User: The target is an MmcQ/YjbR family DNA-binding protein from Bacteroidales.

Target sequence: MNIEEFREYCLSMDGVTEKTPFGKFARRYDSILVFYILDHMFCFVDMDDFTSVTVKSTPEEIAEIRNRHLSVSNPLNQSLRHWIQLNLNGDIPDPEIYTLVQRAYTLVQSKYTPKKNP

Starting antibody Fv, with heavy (HC) and light (LC) chains each numbered sequentially: VH: QVQLQQSGPRLVRPSQTLSLTCAISGDSVSSTSSLWSWIRQSPSRGLEWLGFTYYDSRWTNDYAVSVKSRITVNPDTSRNQFTLQLNSVTPEDTALYYCARSGRTKTPSAGAFDYWGQGTLVTVSS VL: QSALTQPASVSGSPGQSITISCTGTSSNIGFLDIVSWYQQHPDKAPKVLLYEVSKRPSGVSSRFSGSKSGNTASLTISGLQAEDQADYHCSSLDIYMKWVFGGGTKLTVL

The two are predicted to dock like this:
């Protein structure tokens, strides 16, 4: 996949918006594109170096992904237990990358969708 | 060139609201290249970022998790200043409070607090 | 507890070089190169020394240099002078767009 195909996929999901929020803090990060649902991040990429996709996940799912694949990187500290970097052009098929992005979207959407009070 | 001048009370009672003001000269609070922060310092916690406000098509705020439920940072474009309100204070909020600027296109560049106010020591006590 | 770990104190003699470490995680120091260092003399506001790991603002001596490797950033002060005696703070922006600071290092010039 290329960056335009990936971007179009993310934006095809209902309610998704995109921003380049890190450029406000340092010009060198102007190319970091972040995807949001309900104003919460679920995925980000570097548009100028599209070699990986970083997605929101759960510790349990991250462990399962690591068991299936080598082309992953984890932030190994406690504050990033819910994120995993999927390295492109490795052992993860493109359809699985799209699936994991969709799961990140659903995870964040379900977490921040207002609930009815019983 | 850029100067930040703080004002506000130095003694606040527990459960009350701490309010501070930071007046800006040499820049605009609505500058699209600047972010306006409050940072506090105590002997037990060192420097602690509390929150910011900035303008980019709209006003955006963000706050440290530790104070998010009690804090508001508001711009005032007519007076070229921004304010801190911290509700329901306790003695743990006793600190030296600073306002500070950061941005992406200034020297120093974004990611650093290049201009600081003079500091306001706020004591929270009965 | 501070999010970034600095030594509580370091010391050196005039003319020596010293290094102050700032250790964080892949979510802050290891994430982006948004790492800065501040000097603070007693009763004064912090003053920025370095930004984006190693860049110096105008007016900051070339005796101050910075680097980063993995999750650790370093400030090096060469040719120590008496006026370098101060507190030194590191900071980083994390993946959640929150600023985090180190606990500070007191530098004593003997």
């Amino acid at each position: 996949m290329n960056i335009e195909e990936f971007r179009e996929y993310c934006l095809s999901m209902d309610g998704v918006t995109e921003k380049t929020p890190f450029g406000k803090f340092a010009r060198r990060y102007d190319s970091i594109l972040v995807f949001y649902i309900l104003d919460h991040m679920f995925c980000f990429v570097d548009m100028d170096d599209f070699t990986s996709v970083t997605v929101k996940s759960t510790p349990e799912e991250i462990a399962e992904i690591r068991n299936r694949h080598l082309s992953v990187s984890n932030p190994l500290n406690q504050s990033l237990r819910h994120w995993i970097q999927l390295n492109l052009n490795g052992d993860i098929p493109d359809p699985e990358i799209y699936t994991l992005v969709q799961r990140a979207y659903t995870l964040v959407q379900s977490k921040y969708t207002p609930k009815k009070n019983p | 060139q850029v100067q930040l001048q703080q004002s506000g009370p130095r003694l606040v009672r527990p459960s009350q609201t701490l309010s501070l003001t930071c007046a800006i000269s040499g820049d605009s609070v609505s500058s699209t290249s600047s972010l306006w922060s409050w940072i506090r310092q105590s002997p037990s916690r060192g420097l602690e970022w509390l929150g910011f406000t900035y303008y980019d098509s709209r006003w955006t705020n963000d706050y440290a998790v530790s104070v998010k439920s009690r804090i508001t940072v508001n711009p005032d474009t007519s007076r070229n200043q921004f304010t801190l309100q911290l509700n329901s204070v306790t003695p743990e909020d006793t600190a030296l409070y600073y306002c500070a600027r950061s941005g992406r296109t200034k020297t120093p560049s974004a990611g650093a607090f290049d201009y600081w106010g003079q500091g306001t020591l706020v004591t929270v006590s009965s | 507890q501070s999010a970034l770990t600095q030594p509580a104190s370091v010391s050196g003699s005039p003319g020596q070089s010293i290094t102050i470490s700032c250790t964080g995680t892949s979510s802050n120091i290891g994430f982006l190169d948004i790492v800065s260092w501040y000097q603070q003399h007693p009763d004064k506001a912090p003053k920025v020394l370095l930004y984006e790991v190693s860049k110096r603002p105008s007016g900051v001596s070339s005796r101050f240099s910075g680097s980063k490797s993995g999750n650790t950033a370093s400030l090096t002060i060469s040719g120590l002078q008496a006026e370098d005696q101060a507190d030194y703070h590191c900071s980083s922006l994390d993946i959640y767009m929150k600023w985090v600071f180190g606990g500070g290092t007191k530098l004593t010039v003997l």

Model: All structures and binding effects here are predicted, not measured.

User: What's the verdict on LC D33->N?

Model: Unfavourable, with far weaker predicted binding. In CDR-L1, the aspartate lies against target R28, forms a salt bridge with it and makes a backbone hydrogen bond to target Y29. Asparagine removes the charge, a likely cause, though the variant has no reliable pose.

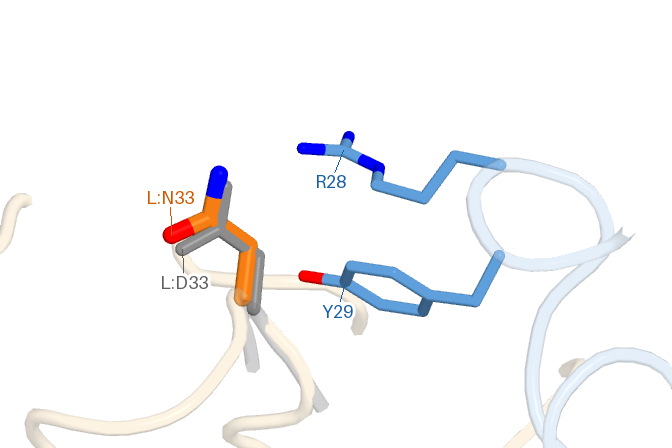
LC D33->N overlaid on the earlier pose, with the old side chain gray, the new one orange and target R28 and Y29 blue. In every panel, a dashed line is a polar contact in that particular model; only those that persist from model to model count as bonds in the text.

User: Is binding better after LC F31->Y, or not?

Model: Not. It's predicted to be worse. The phenylalanine rests against target F22 and F44. An added hydroxyl may suit that oily patch poorly, but the tyrosine's placement is uncertain.

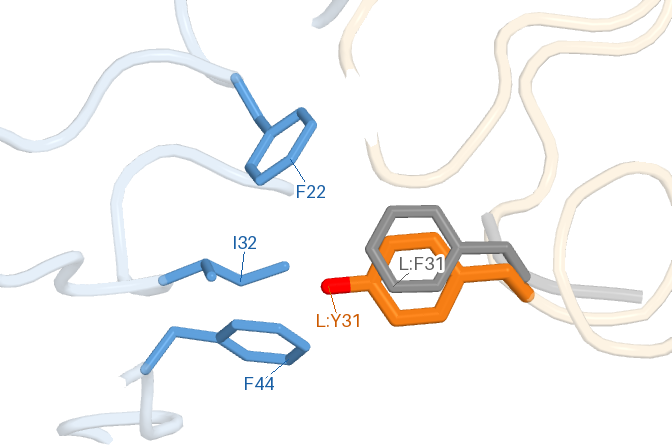
LC F31->Y beside target F22, I32 and F44.

User: Assuming the LC S26->G variant were built, would it beat the incumbent at binding the target?

Model: Probably not; it would fall short. The serine only grazes target L80 and the variant has no dependable pose, so contacts explain little. Glycine might loosen CDR-L1.

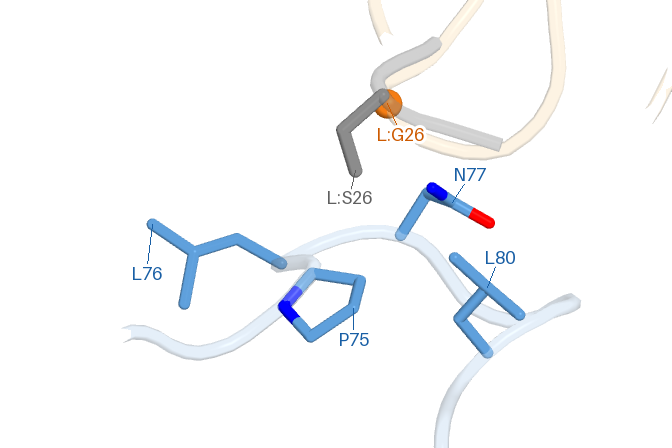
LC S26->G overlaid on the earlier pose, with target P75, L76, N77 and L80.

User: What's the verdict on HC G111->Y + LC D33->N?

Model: Unfavourable: computed binding is far weaker. HC G111, in CDR-H3, hydrogen-bonds backbone to backbone with target F25. The variant can't be placed reliably, and since LC D33->N alone is already very costly, the tyrosine's share is unknown.

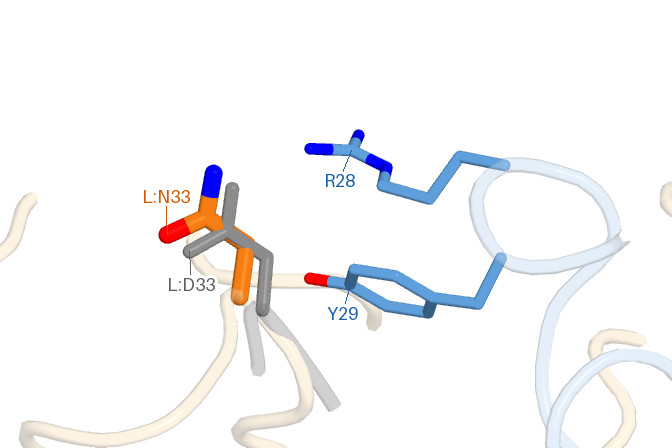
LC D33->N from this pair, overlaid on the earlier pose by target R28 and Y29.

User: Is binding better after LC I95->E, or not?

Model: Better, yes, by a large predicted margin, making this the incumbent. The CDR-L3 isoleucine only brushes target F22, M41, F44 and L80, whereas glutamate forms a salt bridge with target K56. An underused hydrophobic group apparently gives way to a useful charge pair. Meanwhile, LC F31 shifts from target F44 to M41, LC D33 gains a hydrogen bond to target Q78, and HC A110 leaves target F25.

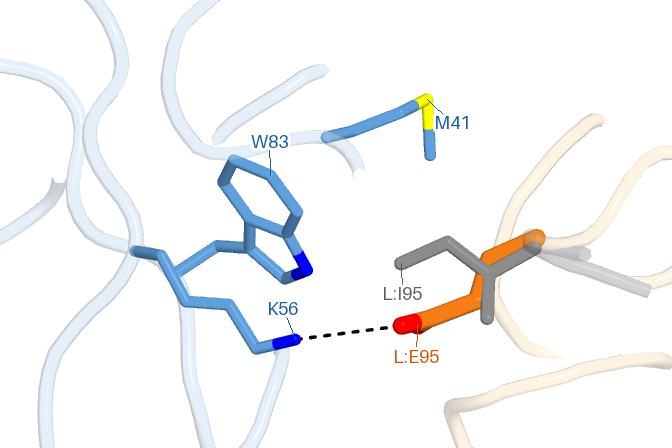
LC I95->E with target M41, K56 and W83, the old binder overlaid on the new pose.

User: If built, would LC D33->T beat this incumbent?

Model: Probably not; it would fall far short. Threonine can't reproduce the salt bridge to target R28, which plausibly explains the drop. Without a trustworthy pose, the fate of the hydrogen bonds to target Y29 and Q78 is unclear.

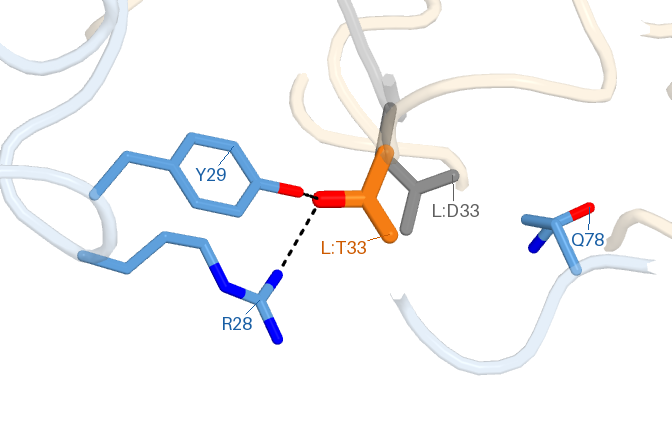
LC D33->T near target R28, Y29 and Q78.

User: What's the verdict on LC L93->W?

Model: Unfavourable, with weaker modelled binding. Leucine sits against target F25, and tryptophan reaches target F22 and M41 as well. Although some neighbours gain contacts, HC L35 and HC F52 lose target F25, and LC M97 loses target F22. The bulky ring seems to disturb the surrounding fit.

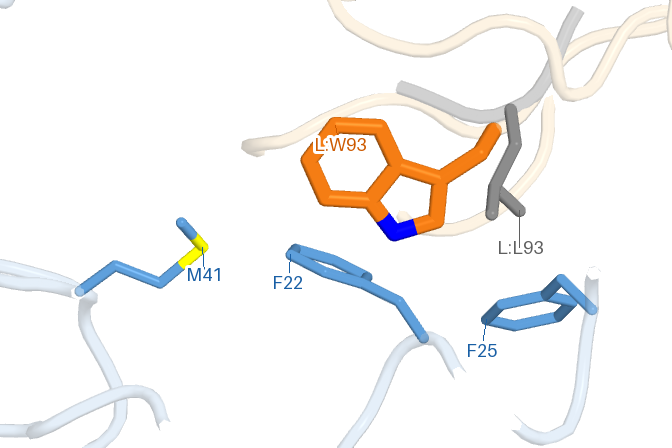
LC L93->W with target F22, F25 and M41.

User: Is binding better after HC G111->I + LC L93->W, or not?

Model: Not. It's expected to be far worse. Both original residues meet target F25, so enlarging them together may crowd it. No credible pose confirms that, and the isoleucine's own effect isn't isolated.

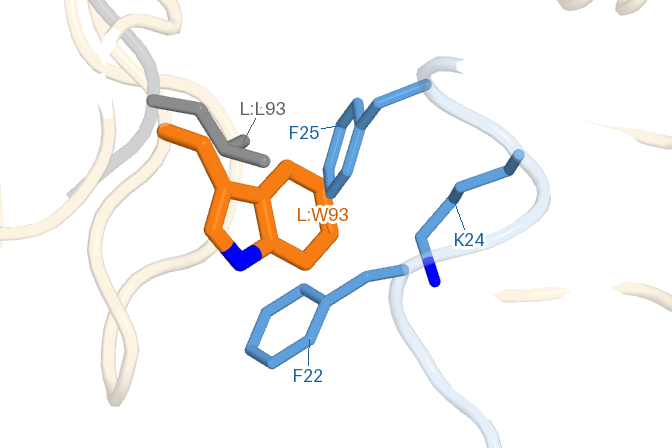
LC L93->W from this pair, with target F22, K24 and F25.

User: Assuming LC D33->N were built with LC E95 present, would it beat the incumbent?

Model: Probably not; it would trail badly. Asparagine keeps the hydrogen bonds to target Y29 and Q78 but loses the salt bridge and packing with target R28. LC E95 also loses its bridge to target K56, and LC F31 leaves target L80. Since asparagine is nearly aspartate's shape, charge looks like the essential feature.

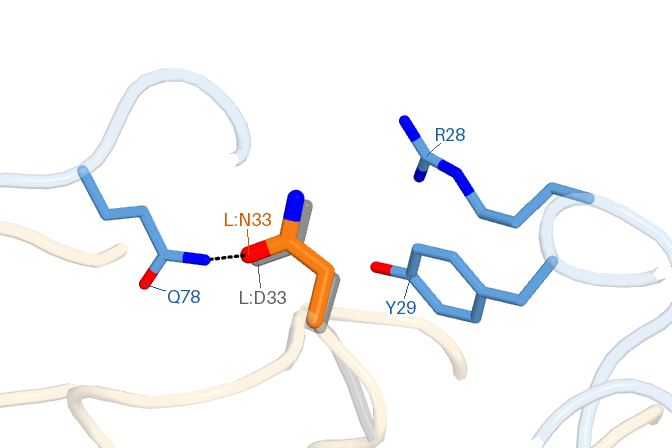
LC D33->N beside target R28, Y29 and Q78.

User: What's the verdict on LC Y96->S?

Model: Unfavourable: predicted binding weakens. The incumbent's tyrosine leans on target H40, while serine finds no lasting partner, and LC I34 loses target F25. New contacts elsewhere, including a hydrogen bond from LC E95 to target W83, apparently don't compensate.

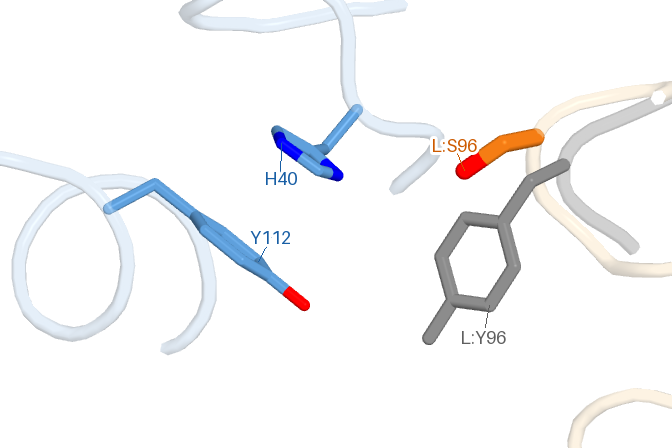
LC Y96->S with target H40 and Y112.

User: Is binding better after HC Y54->R + HC R104->A, or not?

Model: Not. The prediction is far worse. HC Y54 packs against target K24, while HC R104 hydrogen-bonds to target G23's backbone, touches target A26 and pairs with target D30. The new arginine could repel target K24, and alanine would give up those side-chain interactions. The pose is uncertain, and neither mutation can be singled out.

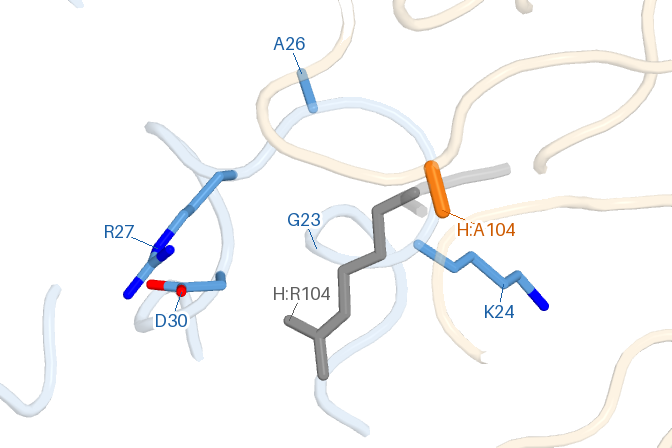
HC R104->A with target G23, K24, A26, R27 and D30.

User: Would HC R104->Y, if built, beat the incumbent?

Model: Most likely, yes, so it is carried forward. Arginine has its salt bridge to target D30, but also sits near the positive target R27. Tyrosine trades the old contacts for packing against target K24, and LC E52 gains contact with target A26. Relief of repulsion, along with the ring's packing, plausibly outweighs the lost bonds.

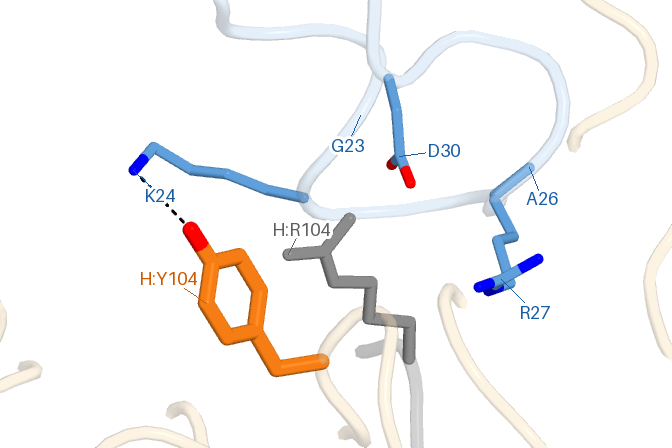
HC R104->Y among target G23, K24, A26, R27 and D30.

User: What's the verdict on HC S102->L + HC T105->G?

Model: Favourable: predicted binding improves, and both join the incumbent. Neither old residue holds a steady target contact. Leucine now meets target F25, and glycine, perhaps through its flexibility, makes a backbone hydrogen bond with target K24. The gain survives HC Y54 losing target K24, LC D33 losing target Q78 and LC Y96 losing target H40. Credit belongs to the pair.

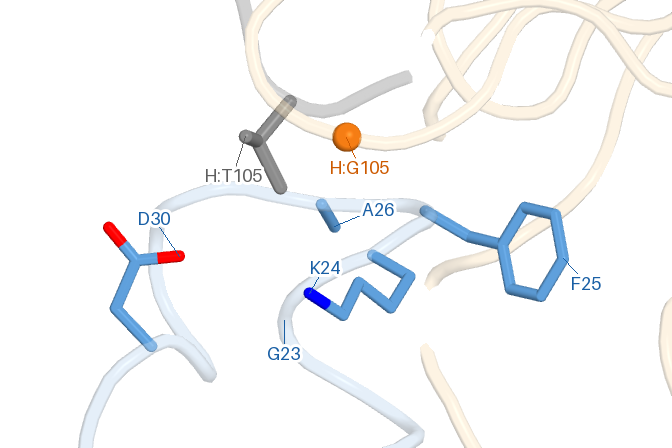
HC T105->G with target G23, K24, F25, A26 and D30.

User: Is binding better after HC G103->V, or not?

Model: Not. It's modelled as worse. Glycine skims target K24 and F25, and valine skims only the latter, which hardly explains the result. A branched side chain may restrict the shape of CDR-H3.

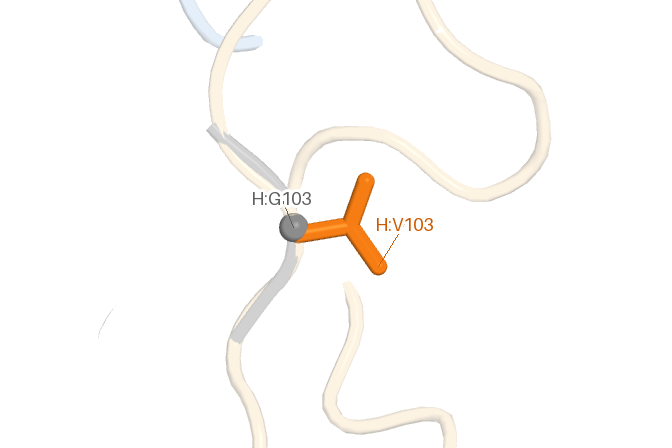
HC G103->V, with no target residue near enough to draw.

User: Assuming LC L93->T were built, would it beat the incumbent?

Model: Probably not; it would fall short. The smaller, more polar threonine loses leucine's hold on target F25. LC I34 also slips off target A26 and Y29, and LC E95 swaps its bridge to target K56 for a hydrogen bond to target W83. With tryptophan also worse, a medium hydrophobic side chain seems to fit best.

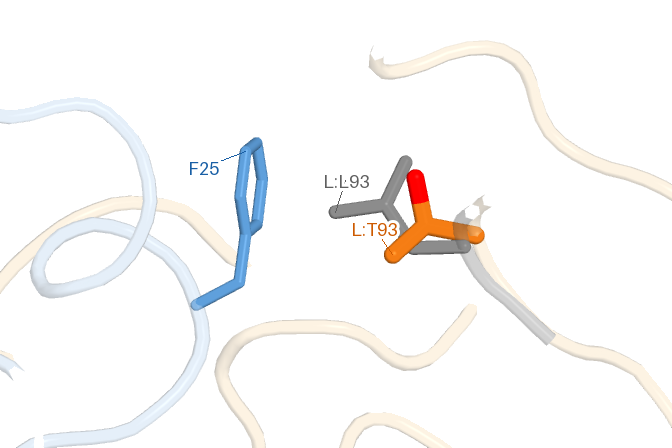
LC L93->T beside target F25.

User: What's the verdict on LC S26->Y?

Model: Neutral. Predicted binding is about unchanged, so serine stays. In the incumbent it rests against target L80, while tyrosine meets target R81 and H82 instead, apparently an even exchange.

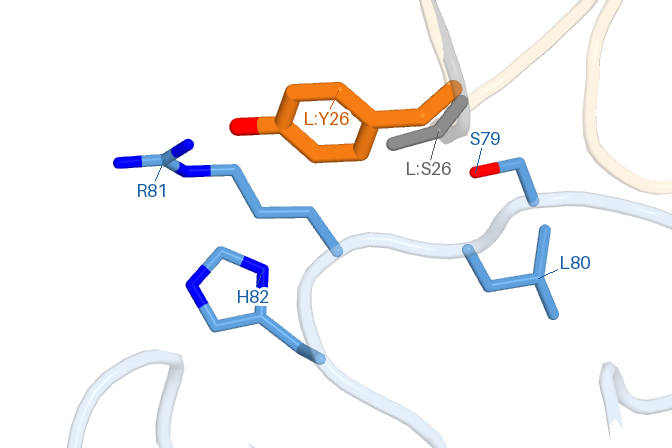
LC S26->Y with target S79, L80, R81 and H82.

User: Is binding better after LC E52->V, or not?

Model: Not better; it's predicted to be about the same, and the incumbent stands. Valine preserves this CDR-L2 position's packing against target A26 but drops its salt bridge with target R28. That bridge may be dispensable because LC D33 still pairs with the arginine's charge and regains its hydrogen bond to target Q78.

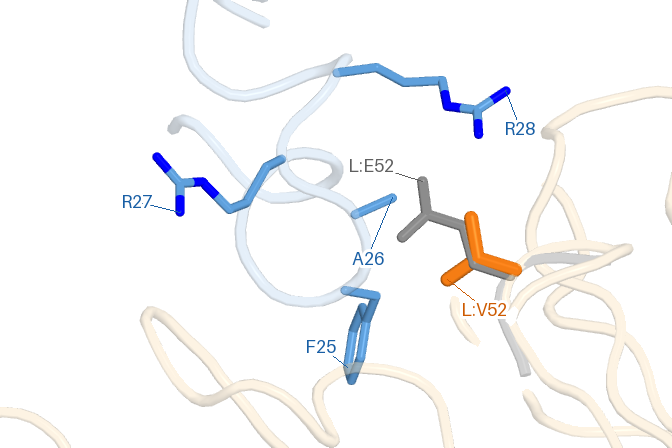
LC E52->V near target F25, A26, R27 and R28.

User: Which design comes out best?

Model: The one carrying LC I95->E + HC R104->Y + HC S102->L + HC T105->G. It is predicted to bind far better than the start, with a confidently modelled interface.

Its sequence: VH: QVQLQQSGPRLVRPSQTLSLTCAISGDSVSSTSSLWSWIRQSPSRGLEWLGFTYYDSRWTNDYAVSVKSRITVNPDTSRNQFTLQLNSVTPEDTALYYCARLGYGKTPSAGAFDYWGQGTLVTVSS VL: QSALTQPASVSGSPGQSITISCTGTSSNIGFLDIVSWYQQHPDKAPKVLLYEVSKRPSGVSSRFSGSKSGNTASLTISGLQAEDQADYHCSSLDEYMKWVFGGGTKLTVL

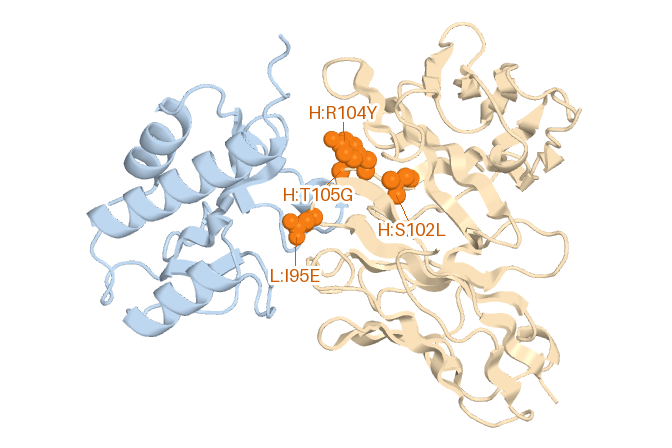
The final complex, with the target pale blue, the binder pale orange and side chains that differ from the start as orange spheres.

User: What does this target want from a binder?

Model: The predictions favour hydrophobic cover for target F25, supplied by HC L35, L102, Y104 and A110 and by LC I34, L93, M97 and W99, with LC F31, L32 and M97 against target F22. They also favour acidic partners for its basic residues: aspartate at LC 33 for target R28, and glutamate at LC 95 for target K56. Target K24 is met by an aromatic ring at HC 104 and the backbone of HC G105, a glycine supported only together with HC L102.

LC 26 tolerates tyrosine and LC 52 tolerates valine. The predictions argue against neutralising LC D33, adding a hydroxyl to LC F31, resizing LC L93, trimming LC Y96 or LC S26, and putting valine in place of HC G103.